The starting design is a nanobody modelled against the ribonuclease VapC12 from Actinomycetes, lying across the target's helices and loops mainly through CDR3. Structures and outcomes here are computed, so read every binding effect as a prediction.

Target: MIVLDASAAVELMLTTPAGAAVARRLRGETVHAPAHFDVEVIGAIRQAVVRQLISDHEGLVVVVNFLSLPVRRWPLKPFTQRAYQLRSTHTVADGAYVALAEGLGVPLITCDGRLAQSHGHNAEIELVA

Starting nanobody: QVQLVESGGGSVQAGGSLRLSCAASGRTDSIYAMAWFRQAPGKERENVAVIRIRDGSPYYAESVKGRFTISRDNAKNTVYLQMNSLKPEDTAVYYCAALQIGVLYLENEAYYDYWGQGTQVTVSS

Co-folded model of the target and the binder:
Amino acid sequence: MIVLDASAAVELMLTTPAGAAVARRLRGETVHAPAHFDVEVIGAIRQAVVRQLISDHEGLVVVVNFLSLPVRRWPLKPFTQRAYQLRSTHTVADGAYVALAEGLGVPLITCDGRLAQSHGHNAEIELVA
Amino acid sequence: QVQLVESGGGSVQAGGSLRLSCAASGRTDSIYAMAWFRQAPGKERENVAVIRIRDGSPYYAESVKGRFTISRDNAKNTVYLQMNSLKPEDTAVYYCAALQIGVLYLENEAYYDYWGQGTQVTVSS
Repeated sequence: MIVLDASAAVELMLTTPAGAAVARRLRGETVHAPAHFDVEVIGAIRQAVVRQLISDHEGLVVVVNFLSLPVRRWPLKPFTQRAYQLRSTHTVADGAYVALAEGLGVPLITCDGRLAQSHGHNAEIELVA
Repeated sequence: QVQLVESGGGSVQAGGSLRLSCAASGRTDSIYAMAWFRQAPGKERENVAVIRIRDGSPYYAESVKGRFTISRDNAKNTVYLQMNSLKPEDTAVYYCAALQIGVLYLENEAYYDYWGQGTQVTVSS
């Protein structure tokens, strides 16, 4: 059981070298994410198209394929107070991932080095590169 | 918990044909795509063809387009590679592989979770 953040999901879906490591790390795991996960992933795919890292057509394909990724989503409300408590070192969005990982007692899988080296929380954050 | 078993390999003269089969068993409902890869002596393993299981959409490496056809028999959970107009450079061990996650580029072998043991194809001139 793991929590997956948007950075790792995007690397996975876009078939990057880091994404291959994410795929191996997810093998045999149940994947969890807070409810804003979907908006963050779709936003990142849009940004990849804007930056011309992938085509407009490829962006549409990736969105459809992402919807088939088996992820258990969690409502944000139970984690909102904890995410706010983390505000001095995390965005509220990142804080919700950290709060979910703390609450479930499982690792948070990320490709974001800043998040992986963050402090002031009780989550195990695992950087996948 | 997917097992893949290849069959149909062998020796054939240039210009000939072979049909490879890959039977999938176990949790086949978790498979997004199946693919054929090949490895010639002294070369890196390369994608030959991919088939998306949901709709049967095929994908081919440029070196085999027009000569090879990938297909699926849903009732038998079996994927086929029909190889026509074979050339000596098609000589390789052919591997069947299965992928569970619908990533953007289905030819990337690093994303394939399950692999068969391989079947030898030899094309003599």

Numbering runs sequentially along each chain, without an antibody scheme. In CDR3, binder I101 and V103 meet target L12, while binder L104 and Y105 reach target E58. Binder Y111 rests on the helix bearing target G19, A20 and A23, and binder D113 forms a salt bridge with target R27. Each mutant is compared with the incumbent, the best design so far.

## Mutant 1

What does N108I do in CDR3? Predicted affinity increases, making this the incumbent. Both side chains lie against target T15, but isoleucine may suit the threonine's methyl group better than a polar amide does. Binder V103 also shifts from target L12 to T15.

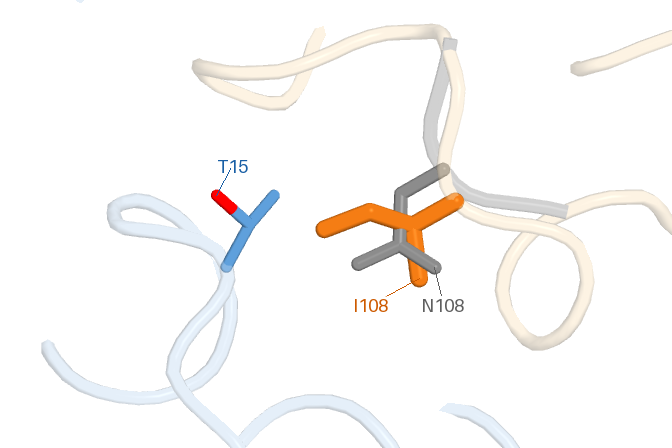
N108I beside target T15, with the old side chain gray, the new one orange and target residues blue. Only one of the repeated predictions is pictured each time, with dashes for its possible hydrogen bonds; some don't hold up in repeat predictions, and the text doesn't count them.

## Mutant 2

How does V103I/Y111F fare in CDR3? Computed binding goes down sharply. Without the hydroxyl, binder 111 loses its hydrogen bonds to the backbone of target L12, G19 and A20, along with packing against L12 and A23. Binder I103 gains contact with target L12 and N65, apparently too little to compensate.

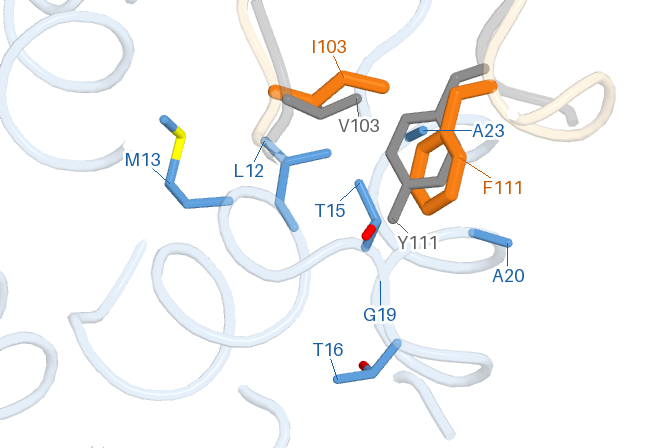
V103I/Y111F near target L12, T15, G19 and A20.

## Mutant 3

What about Y111F alone? It is predicted to be highly deleterious, and the model finds no reliable pose. Only the hydroxyl is removed, which suggests that its bonds to the target backbone help anchor this version of the loop.

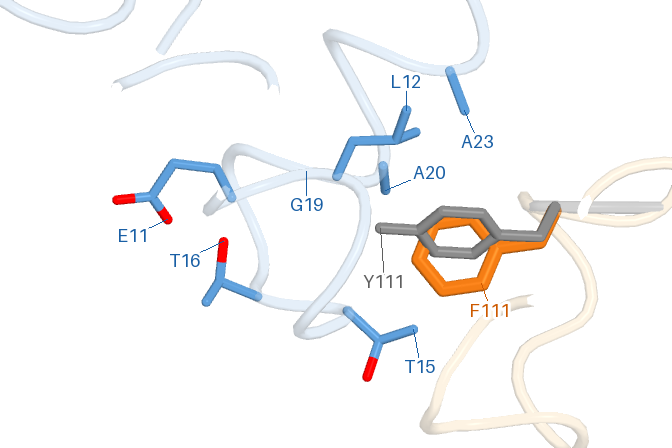
Y111F laid onto the incumbent's pose, near target L12, G19 and A20.

## Mutant 4

What follows from I101V/D113E in CDR3? Predicted affinity decreases steeply, with no dependable placement of the binder. Valine shortens the side chain that touched target L69, and glutamate lengthens the one paired with target R27. Either could be responsible.

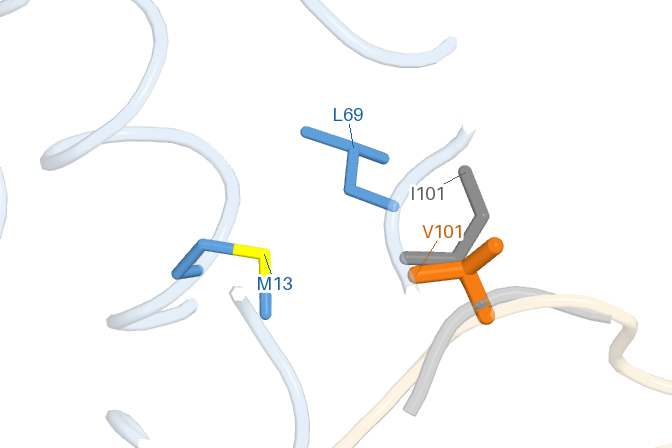
I101V laid onto the incumbent's pose, near target M13 and L69.

## Mutant 5

How does I108L/Y111L compare? The predicted effect is strongly negative, and the pose is uncertain. Leucine at 111 offers neither the ring nor the hydroxyl that engaged target G19 and A20. The effect of altered branching at 108, beside target T15, cannot be separated out.

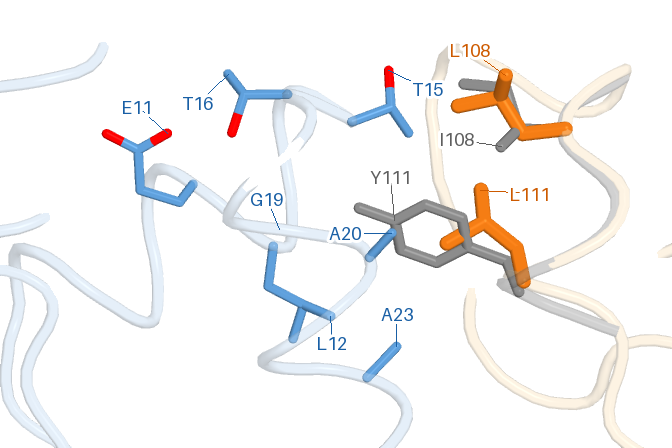
I108L/Y111L laid onto the incumbent's pose, near target T15, G19 and A20.

## Mutant 6

What happens with Y111F/Y112V in CDR3? The pair is predicted to be very damaging, again without a trustworthy pose. Binder Y112 only grazed target R27, and shrinking it does not offset Y111F, which was enough alone to unsettle the model.

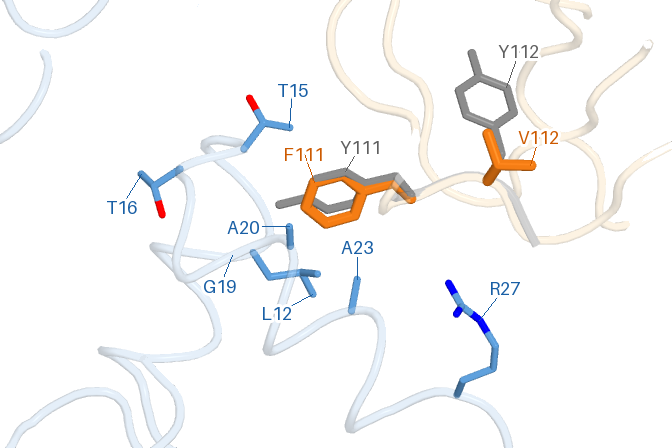
Y111F/Y112V laid onto the incumbent's pose, near target G19, A20 and R27.

## Mutant 7

What does I101W/G102P bring to CDR3? Computed binding goes up, and both swaps enter the incumbent. Binder I101 touched only target L69, whereas tryptophan spans L12, A23, L26, L69 and P70, a hydrophobic patch plausibly suited to a broad ring. Proline trades glycine's backbone hydrogen bond to target N65 for packing against N65, S68 and L69, and may stiffen the loop. The two share the credit.

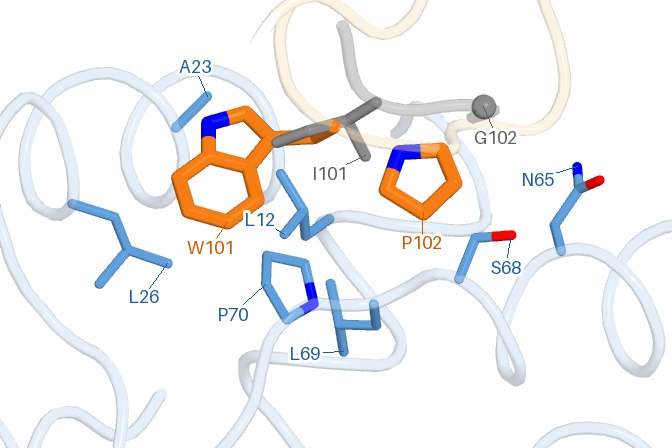
I101W/G102P among target L12, A23, L26, N65, L69 and P70.

## Mutant 8

Where does P102G/Y111F lead? Predicted affinity decreases greatly. The pose shifts, with glycine giving up proline's contacts and binder W101 sliding from target L12, A23 and L26 to V61, V62 and N65. Binder F111 also lacks tyrosine's hydrogen bonds, so the loop may have lost two restraints at once.

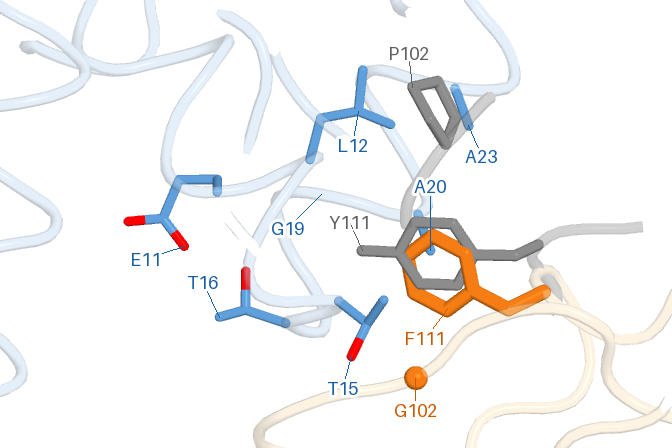
Y111F, from P102G/Y111F, near target T15, G19 and A20.

## Mutant 9

What is the effect of V103L/Y111T? It is predicted to be deleterious. Leucine keeps valine's contacts with target L12 and T15, but threonine reaches only target A20. Its hydroxyl probably sits on too short a side chain to replace tyrosine's.

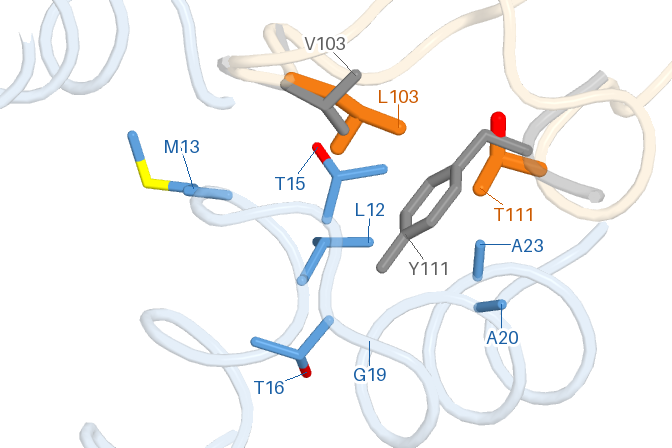
V103L/Y111T near target L12, T15 and A20.

## Mutant 10

How does W101I/V103I perform? Computed binding goes down substantially. Binder I101 holds target L12 and A23 but lets go of L26, L69 and P70, while binder I103 loses L12. A poorly filled hydrophobic patch is a likely cause.

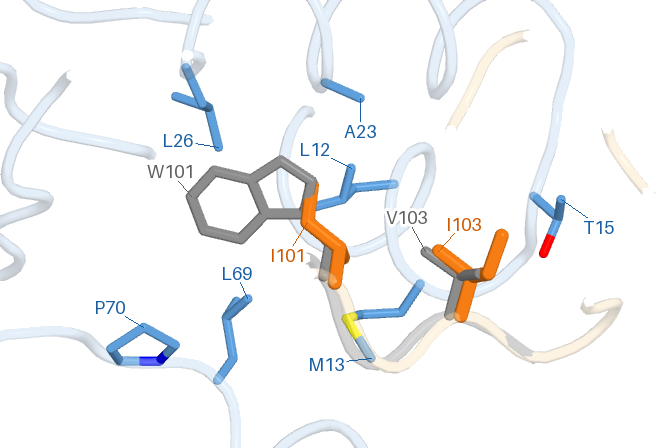
W101I/V103I near target L12, A23, L26, L69 and P70.

## Mutant 11

What comes of R52I/Y111F, in CDR2 and CDR3? The predicted effect is positive, and this becomes the incumbent. Binder F111 loses the hydrogen bonds but stays against target L12, T15, G19 and A20, and binder Y32 gains contact with target S68. Neither residue at 52 touches the target steadily, so the contacts do not explain the gain. Evidently the hydroxyl is dispensable in this setting, perhaps because I52, W101 and P102 help hold the binder's shape.

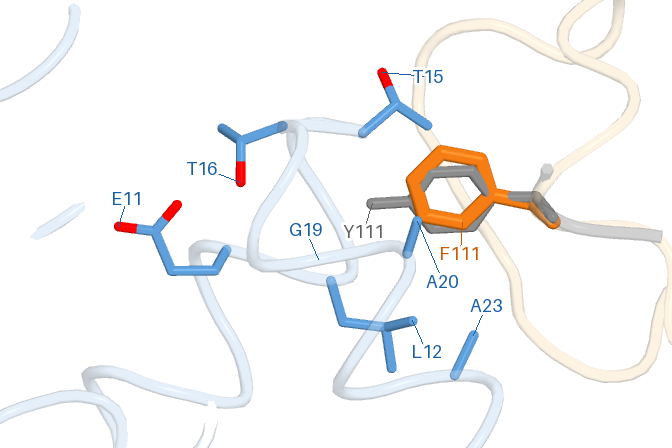
Y111F, from R52I/Y111F, near target L12, T15, G19 and A20.

## Mutant 12

What does A110L/F111L do in CDR3? It is predicted to be severely damaging. Leucine at 111 retains target T15 and A20 but loses L12 and G19, suggesting that a flat ring fits this surface better. Binder A110 only brushed target A20, and the larger leucine finds no lasting contact.

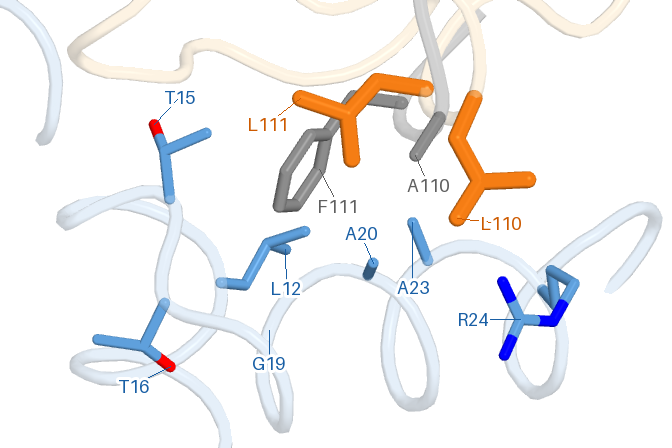
A110L/F111L near target L12, T15, G19 and A20.

## Mutant 13

How does W101I/V103I fare in the present incumbent? Predicted affinity decreases markedly. Removing tryptophan forfeits target L26, V31, L69 and P70, and binder I103 loses target L12 and the backbone hydrogen bond to N65. This again fits a need for bulk at 101, though both swaps may contribute.

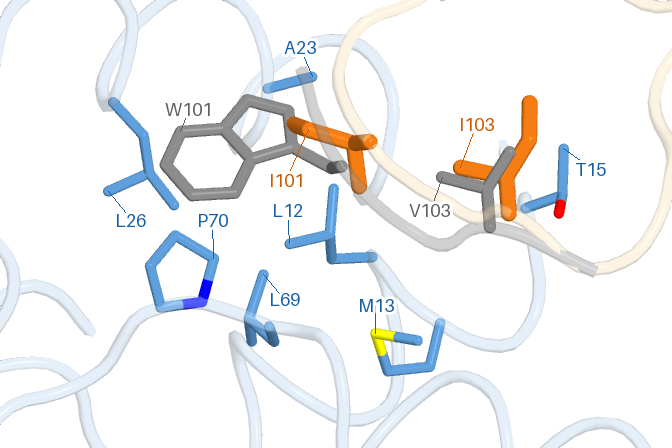
W101I/V103I near target L12, T15, L26, L69 and P70.

## Mutant 14

What about Y32P/V103I, in CDR1 and CDR3? The predicted effect is heavily negative. Binder P32 loses tyrosine's contact with target S68, as do the unchanged binder R54 and P102. Binder I103 still meets target L12 and T15 but drops its hydrogen bond to N65. That edge of the interface seems to loosen.

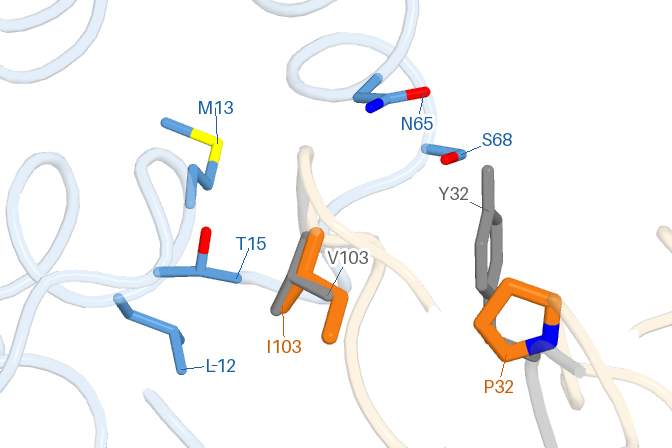
Y32P/V103I near target L12, T15, N65 and S68.

## Mutant 15

What results from L104A/F111N in CDR3? Computed binding goes far down, and no convincing pose emerges. Alanine is probably too short to cover target L14, E58, V61 and V62 as leucine did. Asparagine meanwhile puts a small polar group where a ring lay against target L12 and A20.

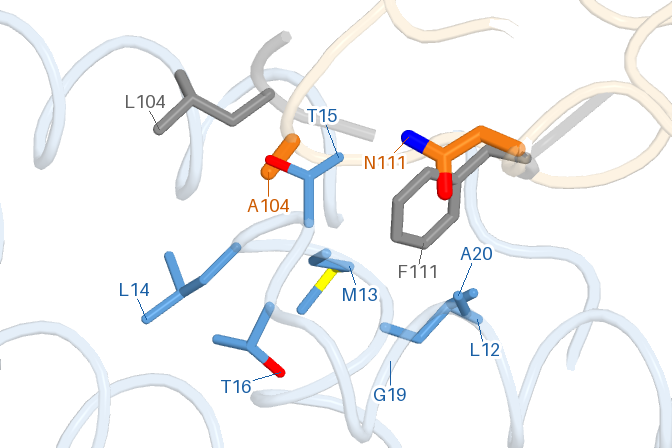
L104A/F111N laid onto the incumbent's pose, near target L12, L14 and A20.

## Mutant 16

How does F111G/Y114I compare in CDR3? It is predicted to be strongly deleterious. Glycine gives up all the ring's packing, and the salt bridge from binder D113 to target R27 disappears. Binder Y114 only skimmed target R27 and G28, and isoleucine makes no steady contact, so the missing ring is the likelier cause.

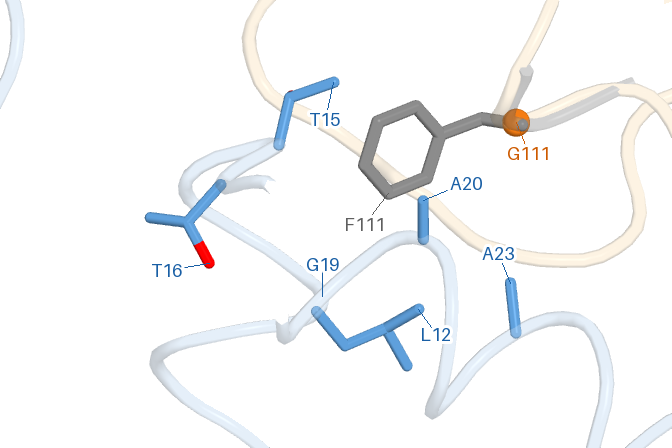
F111G near target L12, T15, G19 and A20.

## Mutant 17

What follows from L104M/F111T? Predicted affinity decreases by a wide margin. Methionine preserves the backbone hydrogen bond to target M13 and most of leucine's packing, losing V61. Threonine touches only target A20, so the surface left bare at 111 probably accounts for more.

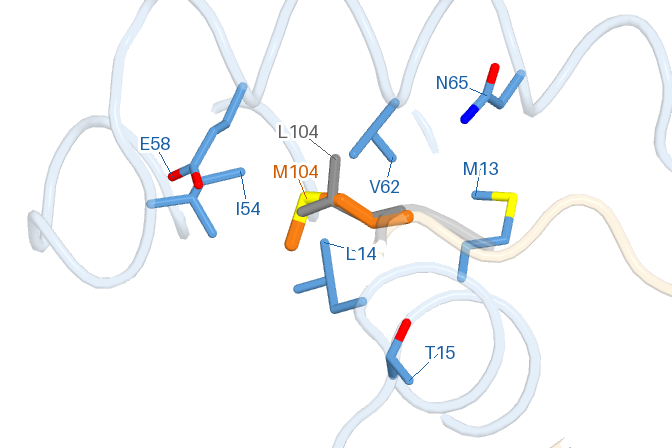
L104M near target M13, L14, E58 and V62.

## What the target favors

The best design is mutant 11, carrying R52I/I101W/G102P/N108I/Y111F. Its modelled interface is confident, and its predicted binding is far better than the start's.

Final nanobody: QVQLVESGGGSVQAGGSLRLSCAASGRTDSIYAMAWFRQAPGKERENVAVIIIRDGSPYYAESVKGRFTISRDNAKNTVYLQMNSLKPEDTAVYYCAALQWPVLYLEIEAFYDYWGQGTQVTVSS

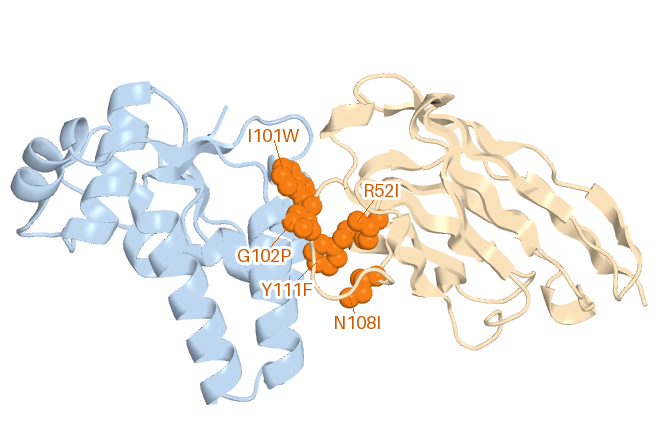
The final complex, with the target pale blue, the binder pale orange and side chains that differ from the start as orange spheres.

The predictions favor a largely hydrophobic CDR3. Binder 101 suits a broad aromatic covering target L12, A23, L26, V31, L69 and P70, paired with proline at 102 against target N65, S68 and L69. Binder 111 calls for an aromatic ring over target L12, T15, G19 and A20: tyrosine, or phenylalanine in the context of I52, W101 and P102. Isoleucine is preferred to asparagine at binder 108.

The favored design also keeps V103 against target L12 and T15, and L104 between target L14 and V62. Its polar links join binder Y105 to target E58, binder D113 to target R27, and binder R54 to target S68, where binder Y32 also rests.

The predictions argue against shrinking 101 or 104, enlarging 103, placing proline at 32, or putting a nonaromatic residue at 111. Those changes all came in pairs, so their individual costs remain inferences.